The target is a WXG100 family type VII secretion target from Streptomycetaceae.

Target sequence: MGDQSSQQKVPNPAVTDLKNLRKDLATDVETYRDALESTASDMGGKKVWTGKAASDWEKQVTHQRSQVKTQVDKLLPIIDAEIAKLPAEVSPAEAKQYYMDQRMYT

Starting antibody Fv, with the heavy and light chains each numbered sequentially: VH: QVQLQQSGTELKKPGASVKISCKATGYDFEFYEMEWIKQRPGHGLEWIGEINPFDGNTNYNENFKGKATFTANTSSNTVYMQLSSLTSEDSAVYYCARDSNPGNLDYWGQGTLVTVSA VL: DIVMTQSQKFMSTSVGDRVSVTCKASQNISNYLAWYQEKPGQSPKTLIYSASNRASGVPDRFTGSASGTDFTLTITNVQSEDLAEYFCQQGYTRLLTFGGGTKLEIK

Co-folded model of the target and the binder:
Amino acid sequence: MGDQSSQQKVPNPAVTDLKNLRKDLATDVETYRDALESTASDMGGKKVWTGKAASDWEKQVTHQRSQVKTQVDKLLPIIDAEIAKLPAEVSPAEAKQYYMDQRMYT
Amino acid sequence: QVQLQQSGTELKKPGASVKISCKATGYDFEFYEMEWIKQRPGHGLEWIGEINPFDGNTNYNENFKGKATFTANTSSNTVYMQLSSLTSEDSAVYYCARDSNPGNLDYWGQGTLVTVSA
Amino acid sequence: DIVMTQSQKFMSTSVGDRVSVTCKASQNISNYLAWYQEKPGQSPKTLIYSASNRASGVPDRFTGSASGTDFTLTITNVQSEDLAEYFCQQGYTRLLTFGGGTKLEIK
């Protein structure tokens, strides 16, 4: 009876941390992209914009939004590749050791 | 034998509060995040938020900030959700669900029906 | 917010048939998609995670697939116990969002 519980594995907290980092990065990119879009709308829609300066700014905003998406598209697979190098599950003792090690660095 | 056992049906008046429990058995409670899901007829499923029982860290759907509050008791392997200032819009079935890796809900509780009526 | 759209609210089929339940994401979510089954009077059960991986104990007649932002749950050799509502869910961002559900009826 106790042998089953003592042999049971738990999620690897290093994998959990990396997956949460990936989710946070994806969420932050959406927030950043939305802030840039709102700024572009305010400039283009509610203010008098004429001439080359307004056009150049709109092009820059569009470029920055595209660059952010491109960088996220590159980073998320890198994080997934690091996750793939780790065991998906570990023993409870290994998981507790990971948390103890983290506290030493924070 | 992973099981999530939720507290029973609640009948409440507008303006009251309710606290729903979700007791976990059959696994190492502190190593898994717990999610809370709202289900209303005609409105599908809404994610309310999550709690990490290890450190008590929470993340809430913005629509539920100020409405829902999560706590965990590691001594009893139980998570709780409190809903405050109840209105008829809070009438729903509420589920707890275990997250085995972020975004992967592998076991669900049986649901708790909350009915808010005058 | 990432919107998950299940355009078919109701589907009707017969035992032994093949059906496909579809779900569309409003943006790229990679493979961070799950499928859930909710039978009448029961809580949801996980069928598929990571777009195509069957959860433990799920029969191999349930298959998940993806093409871009279009995700499909395919049920082959439909059984009477497959009478249920099926939901997709994205886990790409912190805010988890669900499709509106598809009710499968068995004739």

All structures and binding effects described here are computed, not measured.

The first candidate, light Y92L with light T93W, is predicted to be harmful. In the starting antibody, light Y92 lies against target R22, A26 and L76 and hydrogen bonds to R22 through its backbone, while light T93 rests on A26. The mutant cannot be placed on the target reliably, so there are no new contacts to interpret. The starting antibody remains the parent sequence.

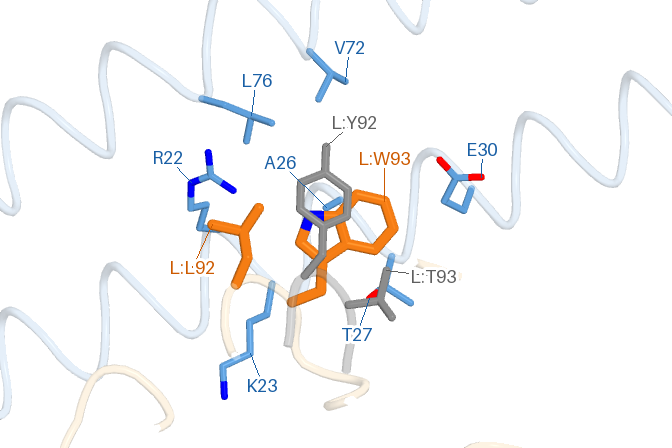
Light Y92L and T93W near target R22, A26 and L76, with old side chains in gray, new ones in orange and target residues in blue. Each close-up shows one of several predicted models, with close polar atoms joined by dashes; the text goes by what most predictions agree on, which may be fewer bonds.

Heavy N52L with heavy G103D is superior by the score and becomes the parent sequence. Heavy N52 has no stable partner, whereas leucine reaches the ring of target Y99. Heavy G103 only grazes target K23, and aspartate forms a salt bridge with it. Heavy N101 also picks up target P11 and V15, as heavy P102 leaves T16 and K19. Both mutations supply complementary chemistry, and either could account for the gain.

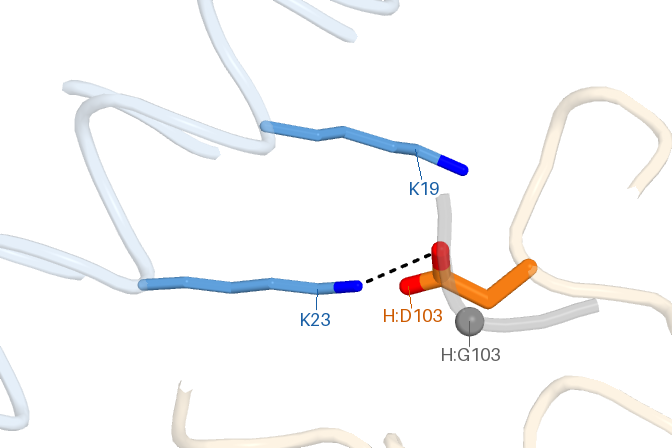
Heavy G103D with target K19 and K23, the old binder overlaid on the new pose.

Combining heavy F54Y and light R94S is predicted to be harmless, but without a gain the parent sequence stays. Heavy Y54 keeps the contact with target Y99 and loses the one with R103. Light S94 gives up arginine's salt bridge to target D24 and its hydrogen bond to N20, yet hydrogen bonds to D24, T27 and the K23 backbone. A small hydroxyl may be an adequate substitute on this polar patch.

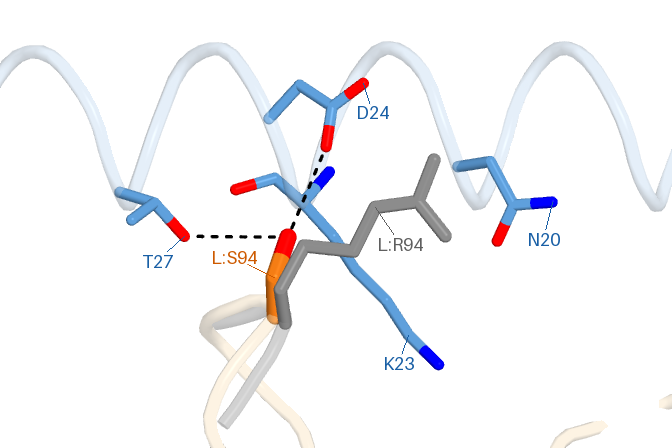
Light R94S beside target N20, K23, D24 and T27.

Heavy N101Y plus light Y92F comes out level by the score and is not kept. Heavy N101 hydrogen bonds to target K19 and the N12 backbone. Tyrosine trades those bonds for packing against V15, K19, I83 and A88, apparently an even exchange. Light F92 retains the backbone bond to target R22 and the contacts with A26 and L76, which suggests that the tyrosine hydroxyl contributes little.

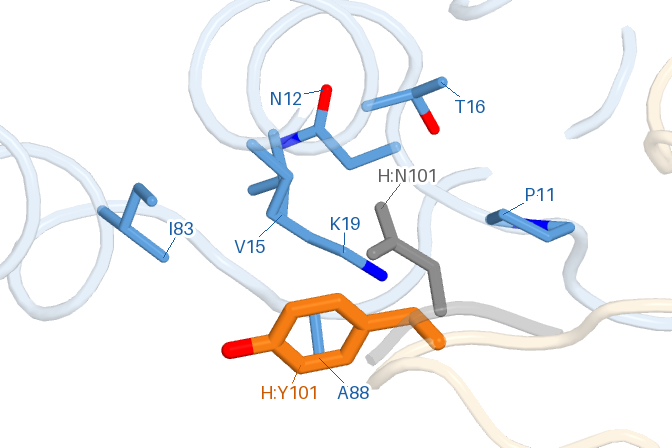
Heavy N101Y among target N12, V15, K19, I83 and A88.

The pair heavy Y27R and heavy F54I is predicted to be helpful, and both mutations enter the parent sequence. Heavy Y27 only brushes target Q8, and arginine finds no lasting partner. Heavy I54 still sits against target Y99 but lacks phenylalanine's contact with R103. Evidently an aliphatic side chain can serve here, though the contacts do not explain the improvement.

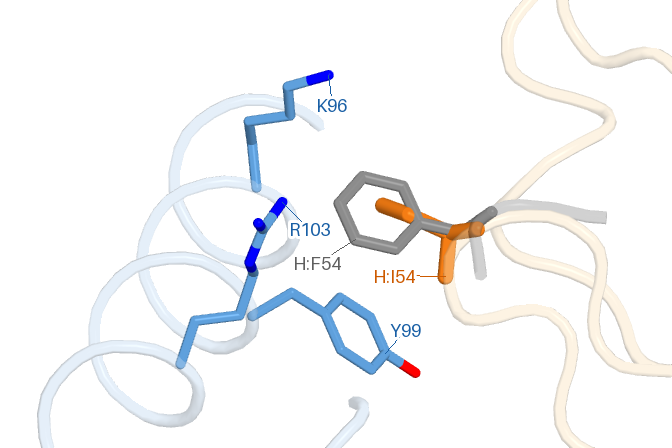
Heavy F54I near target K96, Y99 and R103.

With heavy N101A and light Y32D, the candidate is neither superior nor inferior by the score, so it is set aside. Alanine loses heavy N101's hydrogen bonds to target N12, T16 and K19 and touches only P11. Light Y32 hydrogen bonds to target R22 and D80, while aspartate makes a salt bridge to R22 alone. Light S30 gains a bond to R22 as light G91 and Y92 lose theirs. The new charge pairing may offset the losses.

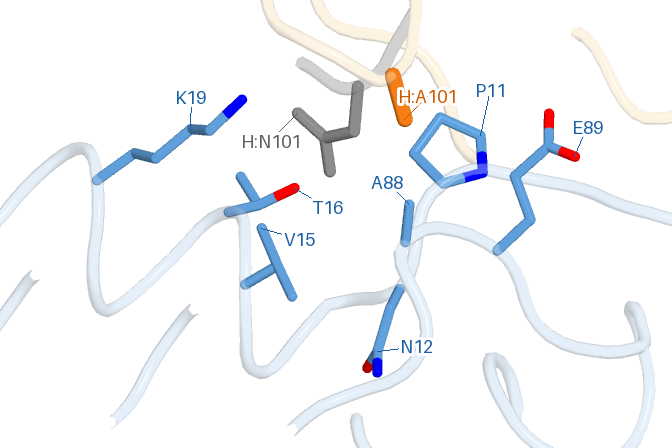
Heavy N101A near target P11, N12, T16 and K19.

Heavy S100L together with light Y32V is inferior by the score and is dropped. Heavy S100 is at the fringe of target P11, and leucine makes no consistent contact. Valine, short and nonpolar, loses light Y32's interactions with target R22 and D80 and, unlike aspartate, offers nothing in return. That is a plausible cause, although the salt bridge from heavy D103 to target K23 also disappears.

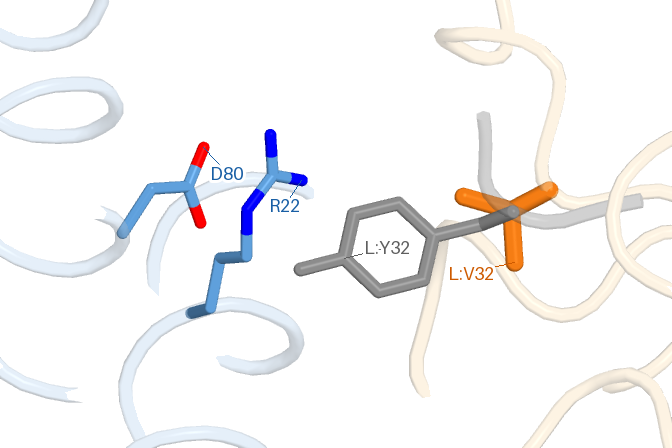
Light Y32V facing target R22 and D80.

A candidate carrying heavy D55N, heavy S100T and light T93G is superior by the score, and all three are carried forward. Heavy N55 stays peripheral, skimming target Q102 as well as Y99. Heavy T100 gains a hydrogen bond from its backbone to target K19. Light G93 gives up threonine's packing on target A26 and only grazes K23 and T27. Threonine and glycine may help their loops settle against the target helix, but no mutation can be singled out.

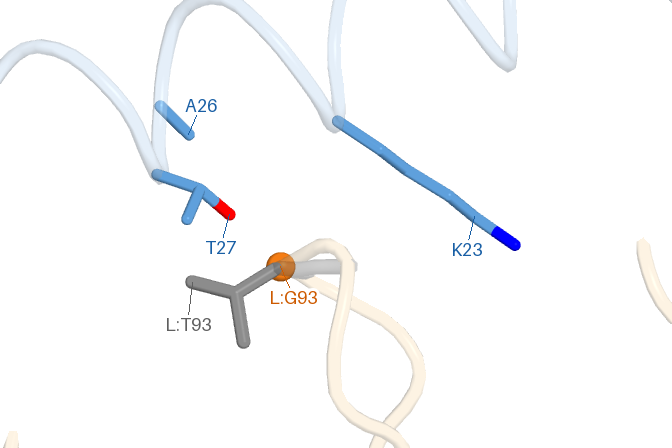
Light T93G alongside target K23, A26 and T27.

Reverting with heavy R27Y and heavy I54F is predicted to be harmful, so arginine and isoleucine stay. Heavy R27 lightly touches target S5 and Q8, while tyrosine has no steady contact. Either residue at heavy 54 packs against target Y99, and heavy E33 even gains a salt bridge to K19. The result agrees with the earlier gain from this pair, again without an explanation in the contacts.

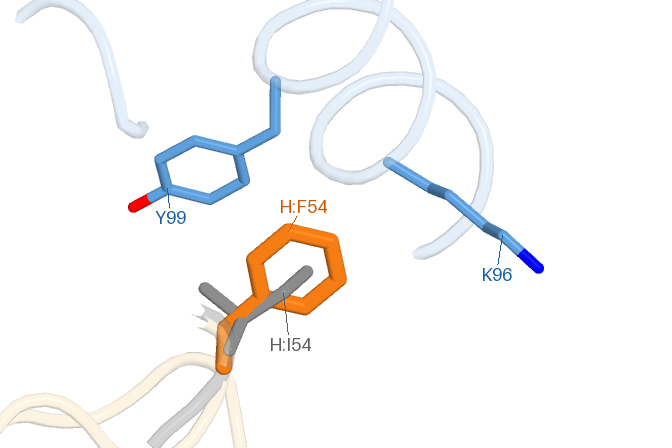
Heavy I54F next to target K96 and Y99.

Heavy L52F, light G93W and light L96Q make a candidate that is inferior by the score and is not adopted. Heavy F52 keeps target Y99 and adds T16, which heavy E33 loses. Light W93 packs against target A26 and E30 and bonds to the A26 backbone, while light Q96 loses leucine's faint contact with K23. The added contacts bring no net benefit. Both candidates with tryptophan at light 93 fare worse, hinting that bulk is unwelcome there.

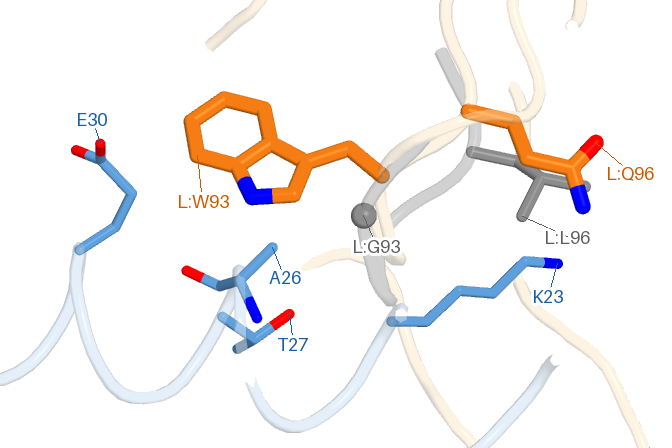
Light G93W and L96Q near target K23, A26, T27 and E30.

Introducing heavy F31L and heavy Y32P is predicted to be very harmful, and the parent sequence stands. Heavy F31 nestles among target V10, P92, A95, K96 and Y99, and leucine holds none of them. Heavy Y32 covers target V10 and P11 and bonds to the K9 backbone, whereas proline keeps only P11. The pose shifts, and heavy D28 leaves V10 and P92. New salt bridges to target K19 and K23 do not compensate, suggesting that the two rings anchor this end of the interface.

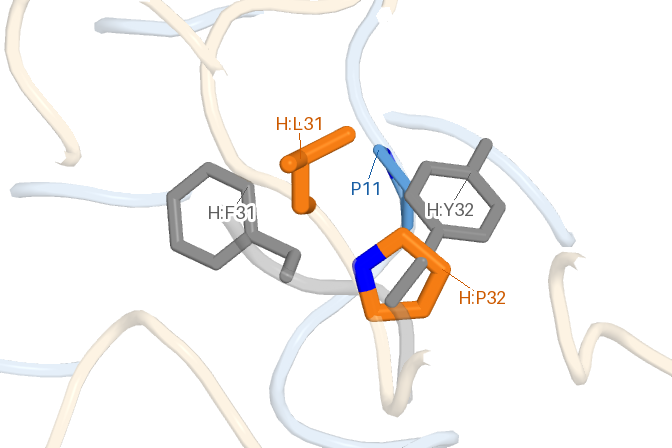
Heavy F31L and Y32P near target P11, the old binder overlaid on the new pose.

By the score, heavy E50S with light Y32W and light R94N is inferior, so none is retained. Heavy 50 loses only a marginal contact with target N20. Light W32 packs against target K19, R22 and I83 but lacks tyrosine's hydrogen bonds to R22 and D80. Light N94 touches target A26 and bonds to T27, losing arginine's links to N20 and D24. Unlike serine, it leaves D24 unengaged, so lost polar pairing on both light loops may be responsible.

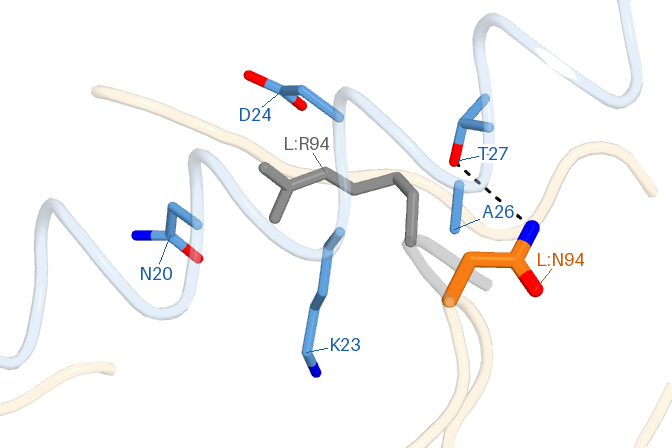
Light R94N near target N20, D24, A26 and T27.

The combination of heavy R27Y, D28T and D103S is predicted to be harmless, with no gain to carry forward. Heavy Y27 just brushes target Q8. Heavy T28 keeps V10, loses P92 and adds a hydrogen bond to Q8. Serine removes heavy D103's salt bridges to target K19 and K23, but heavy E33 and D99 now pair with K19. Neighboring acids seem able to cover for the missing aspartate.

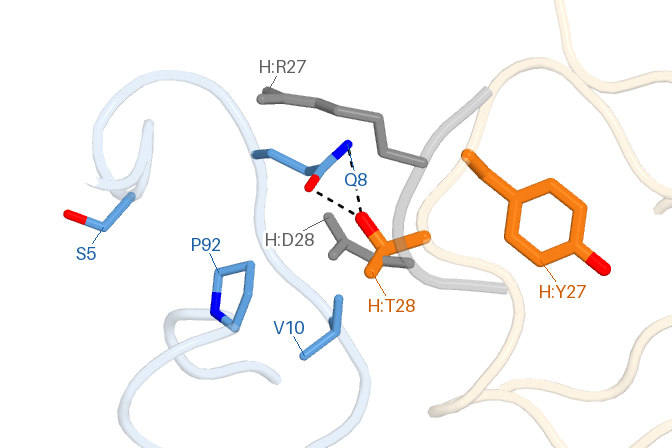
Heavy D28T and R27Y near target S5, Q8, V10 and P92.

Light Y32H, G91P and G93S together tie with the parent sequence by the score and do not replace it. Histidine reproduces tyrosine's hydrogen bonds to target R22 and D80, as a polar ring can. Light P91 loses glycine's backbone bond to R22, and light S93 remains at the edge of the interface. Meanwhile heavy D103 gains a salt bridge to R22 and light Y92 packs against it, which may balance the loss.

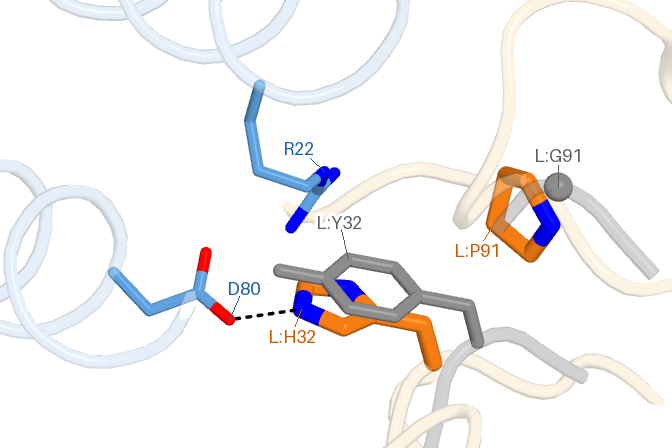
Light Y32H and G91P with target R22 and D80.

Heavy R27T, F31M and L52V are jointly predicted to be harmful and are discarded. Heavy T27 gains a hydrogen bond to target Q8. Methionine keeps most of heavy F31's partners but misses target P92, and heavy D28 loses both V10 and P92. Valine, shorter than leucine, scarcely reaches target Y99. Thinner hydrophobic packing probably outweighs the new bond.

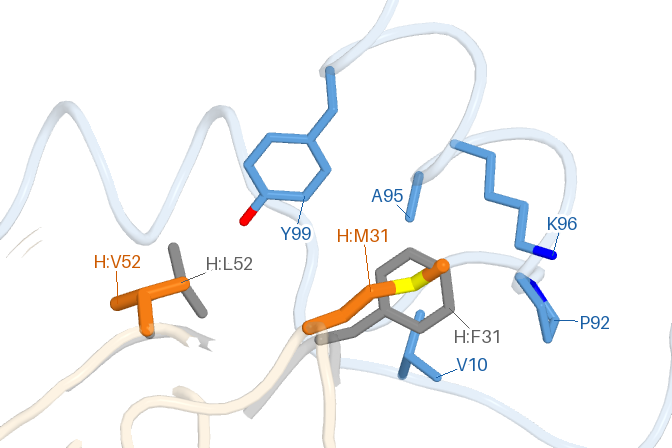
Heavy F31M and L52V among target V10, P92, A95, K96 and Y99.

For heavy Y32I with light Y92Q and light R94W, the result is inferior by the score, leaving the parent sequence unchanged. Heavy I32 retains target P11 but loses V10 and the K9 backbone bond. Light Q92 still touches target A26 and bonds to R22, though light G91's bond to R22 goes. Light W94 lies across target N20, K23 and D24 and hydrogen bonds to D24, without arginine's salt bridge or bonds to N20. Any of these losses could matter.

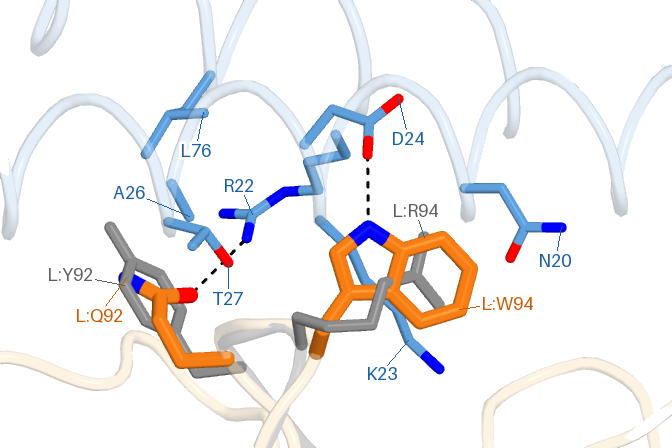
Light R94W and Y92Q near target N20, R22, K23, D24 and A26.

Pairing heavy Y32I with heavy D103Y is predicted to be harmful, and neither is kept. Isoleucine again contacts only target P11. Heavy Y103 loses the salt bridges to target K19 and K23 and finds no replacement, while light Y32 loses its bond to R22. Heavy E33 and D99 take over K19, as they do in the harmless D103S candidate. That points toward the missing heavy 32 ring or the bulk at heavy 103, rather than charge alone.

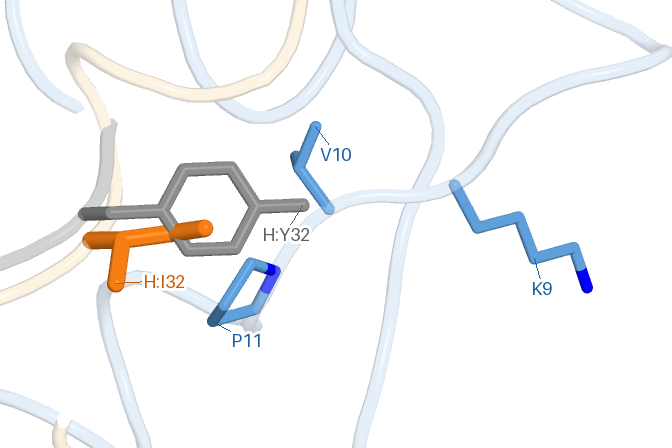
Heavy Y32I beside target K9, V10 and P11.

Heavy F31S with heavy N101L proves inferior by the score and is rejected. Of heavy F31's partners, serine keeps only target V10. Heavy L101 packs against target P11, V15 and K19 but cannot make asparagine's side-chain hydrogen bonds. Since candidates with tyrosine or alanine at heavy 101 hold level, losing the phenylalanine is the likelier cause.

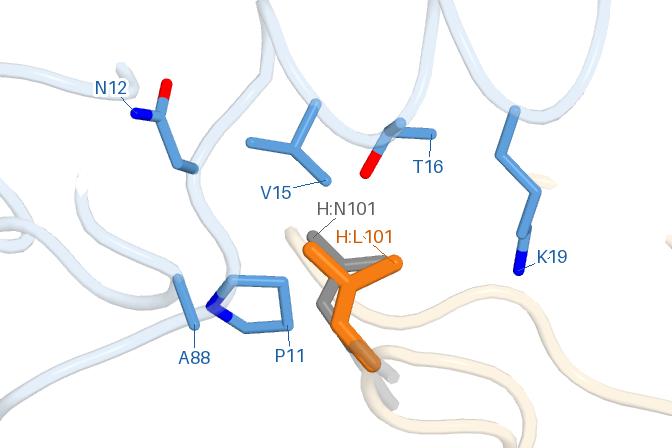
Heavy N101L among target P11, N12, V15, T16 and K19.

The best design overall carries heavy Y27R, N52L, F54I, D55N, S100T and G103D, plus light T93G. It is far superior to the start by the score, although its predicted interface is only moderately confident.

Final sequence: VH: QVQLQQSGTELKKPGASVKISCKATGRDFEFYEMEWIKQRPGHGLEWIGEILPINGNTNYNENFKGKATFTANTSSNTVYMQLSSLTSEDSAVYYCARDTNPDNLDYWGQGTLVTVSA VL: DIVMTQSQKFMSTSVGDRVSVTCKASQNISNYLAWYQEKPGQSPKTLIYSASNRASGVPDRFTGSASGTDFTLTITNVQSEDLAEYFCQQGYGRLLTFGGGTKLEIK

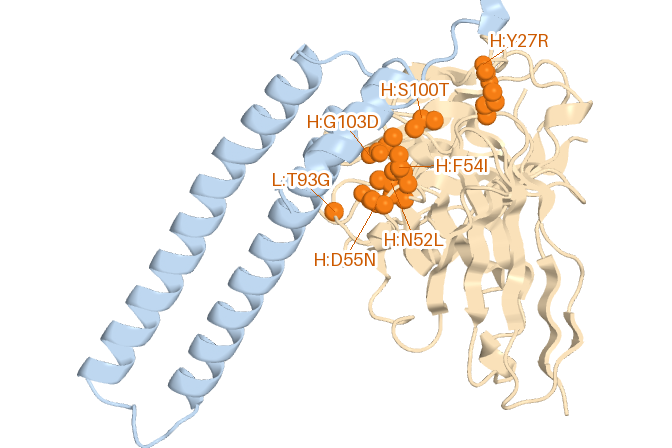
The whole final complex, with the target in pale blue, the binder in pale orange and side chains that differ from the start as orange spheres.

The predictions favor an aromatic anchor: phenylalanine at heavy 31 against target V10, P92, A95, K96 and Y99, and tyrosine at heavy 32 over K9 to P11. Every candidate replacing either does worse. Beside them, target Y99 appears to suit the medium aliphatic side chains of heavy L52 and I54.

Along the target's charged helix, the predictions favor polar partners. Target K19 and K23 pair with aspartate at heavy 103, although nearby acids can cover K19. Target R22 suits tyrosine, histidine or aspartate at light 32, with backbone bonds from light 91 and 92, and light 92 does best as tyrosine or phenylalanine. Target D24 and T27 suit arginine or serine at light 94. Heavy N101 bonds to target N12, T16 and K19 but tolerates some substitution.

The changes to avoid are removing the heavy 31 and 32 rings, placing valine or tryptophan at light 32, and adding bulky aromatics at light 93, light 94 or heavy 103. Because every candidate combines mutations, these single-position preferences remain inferences.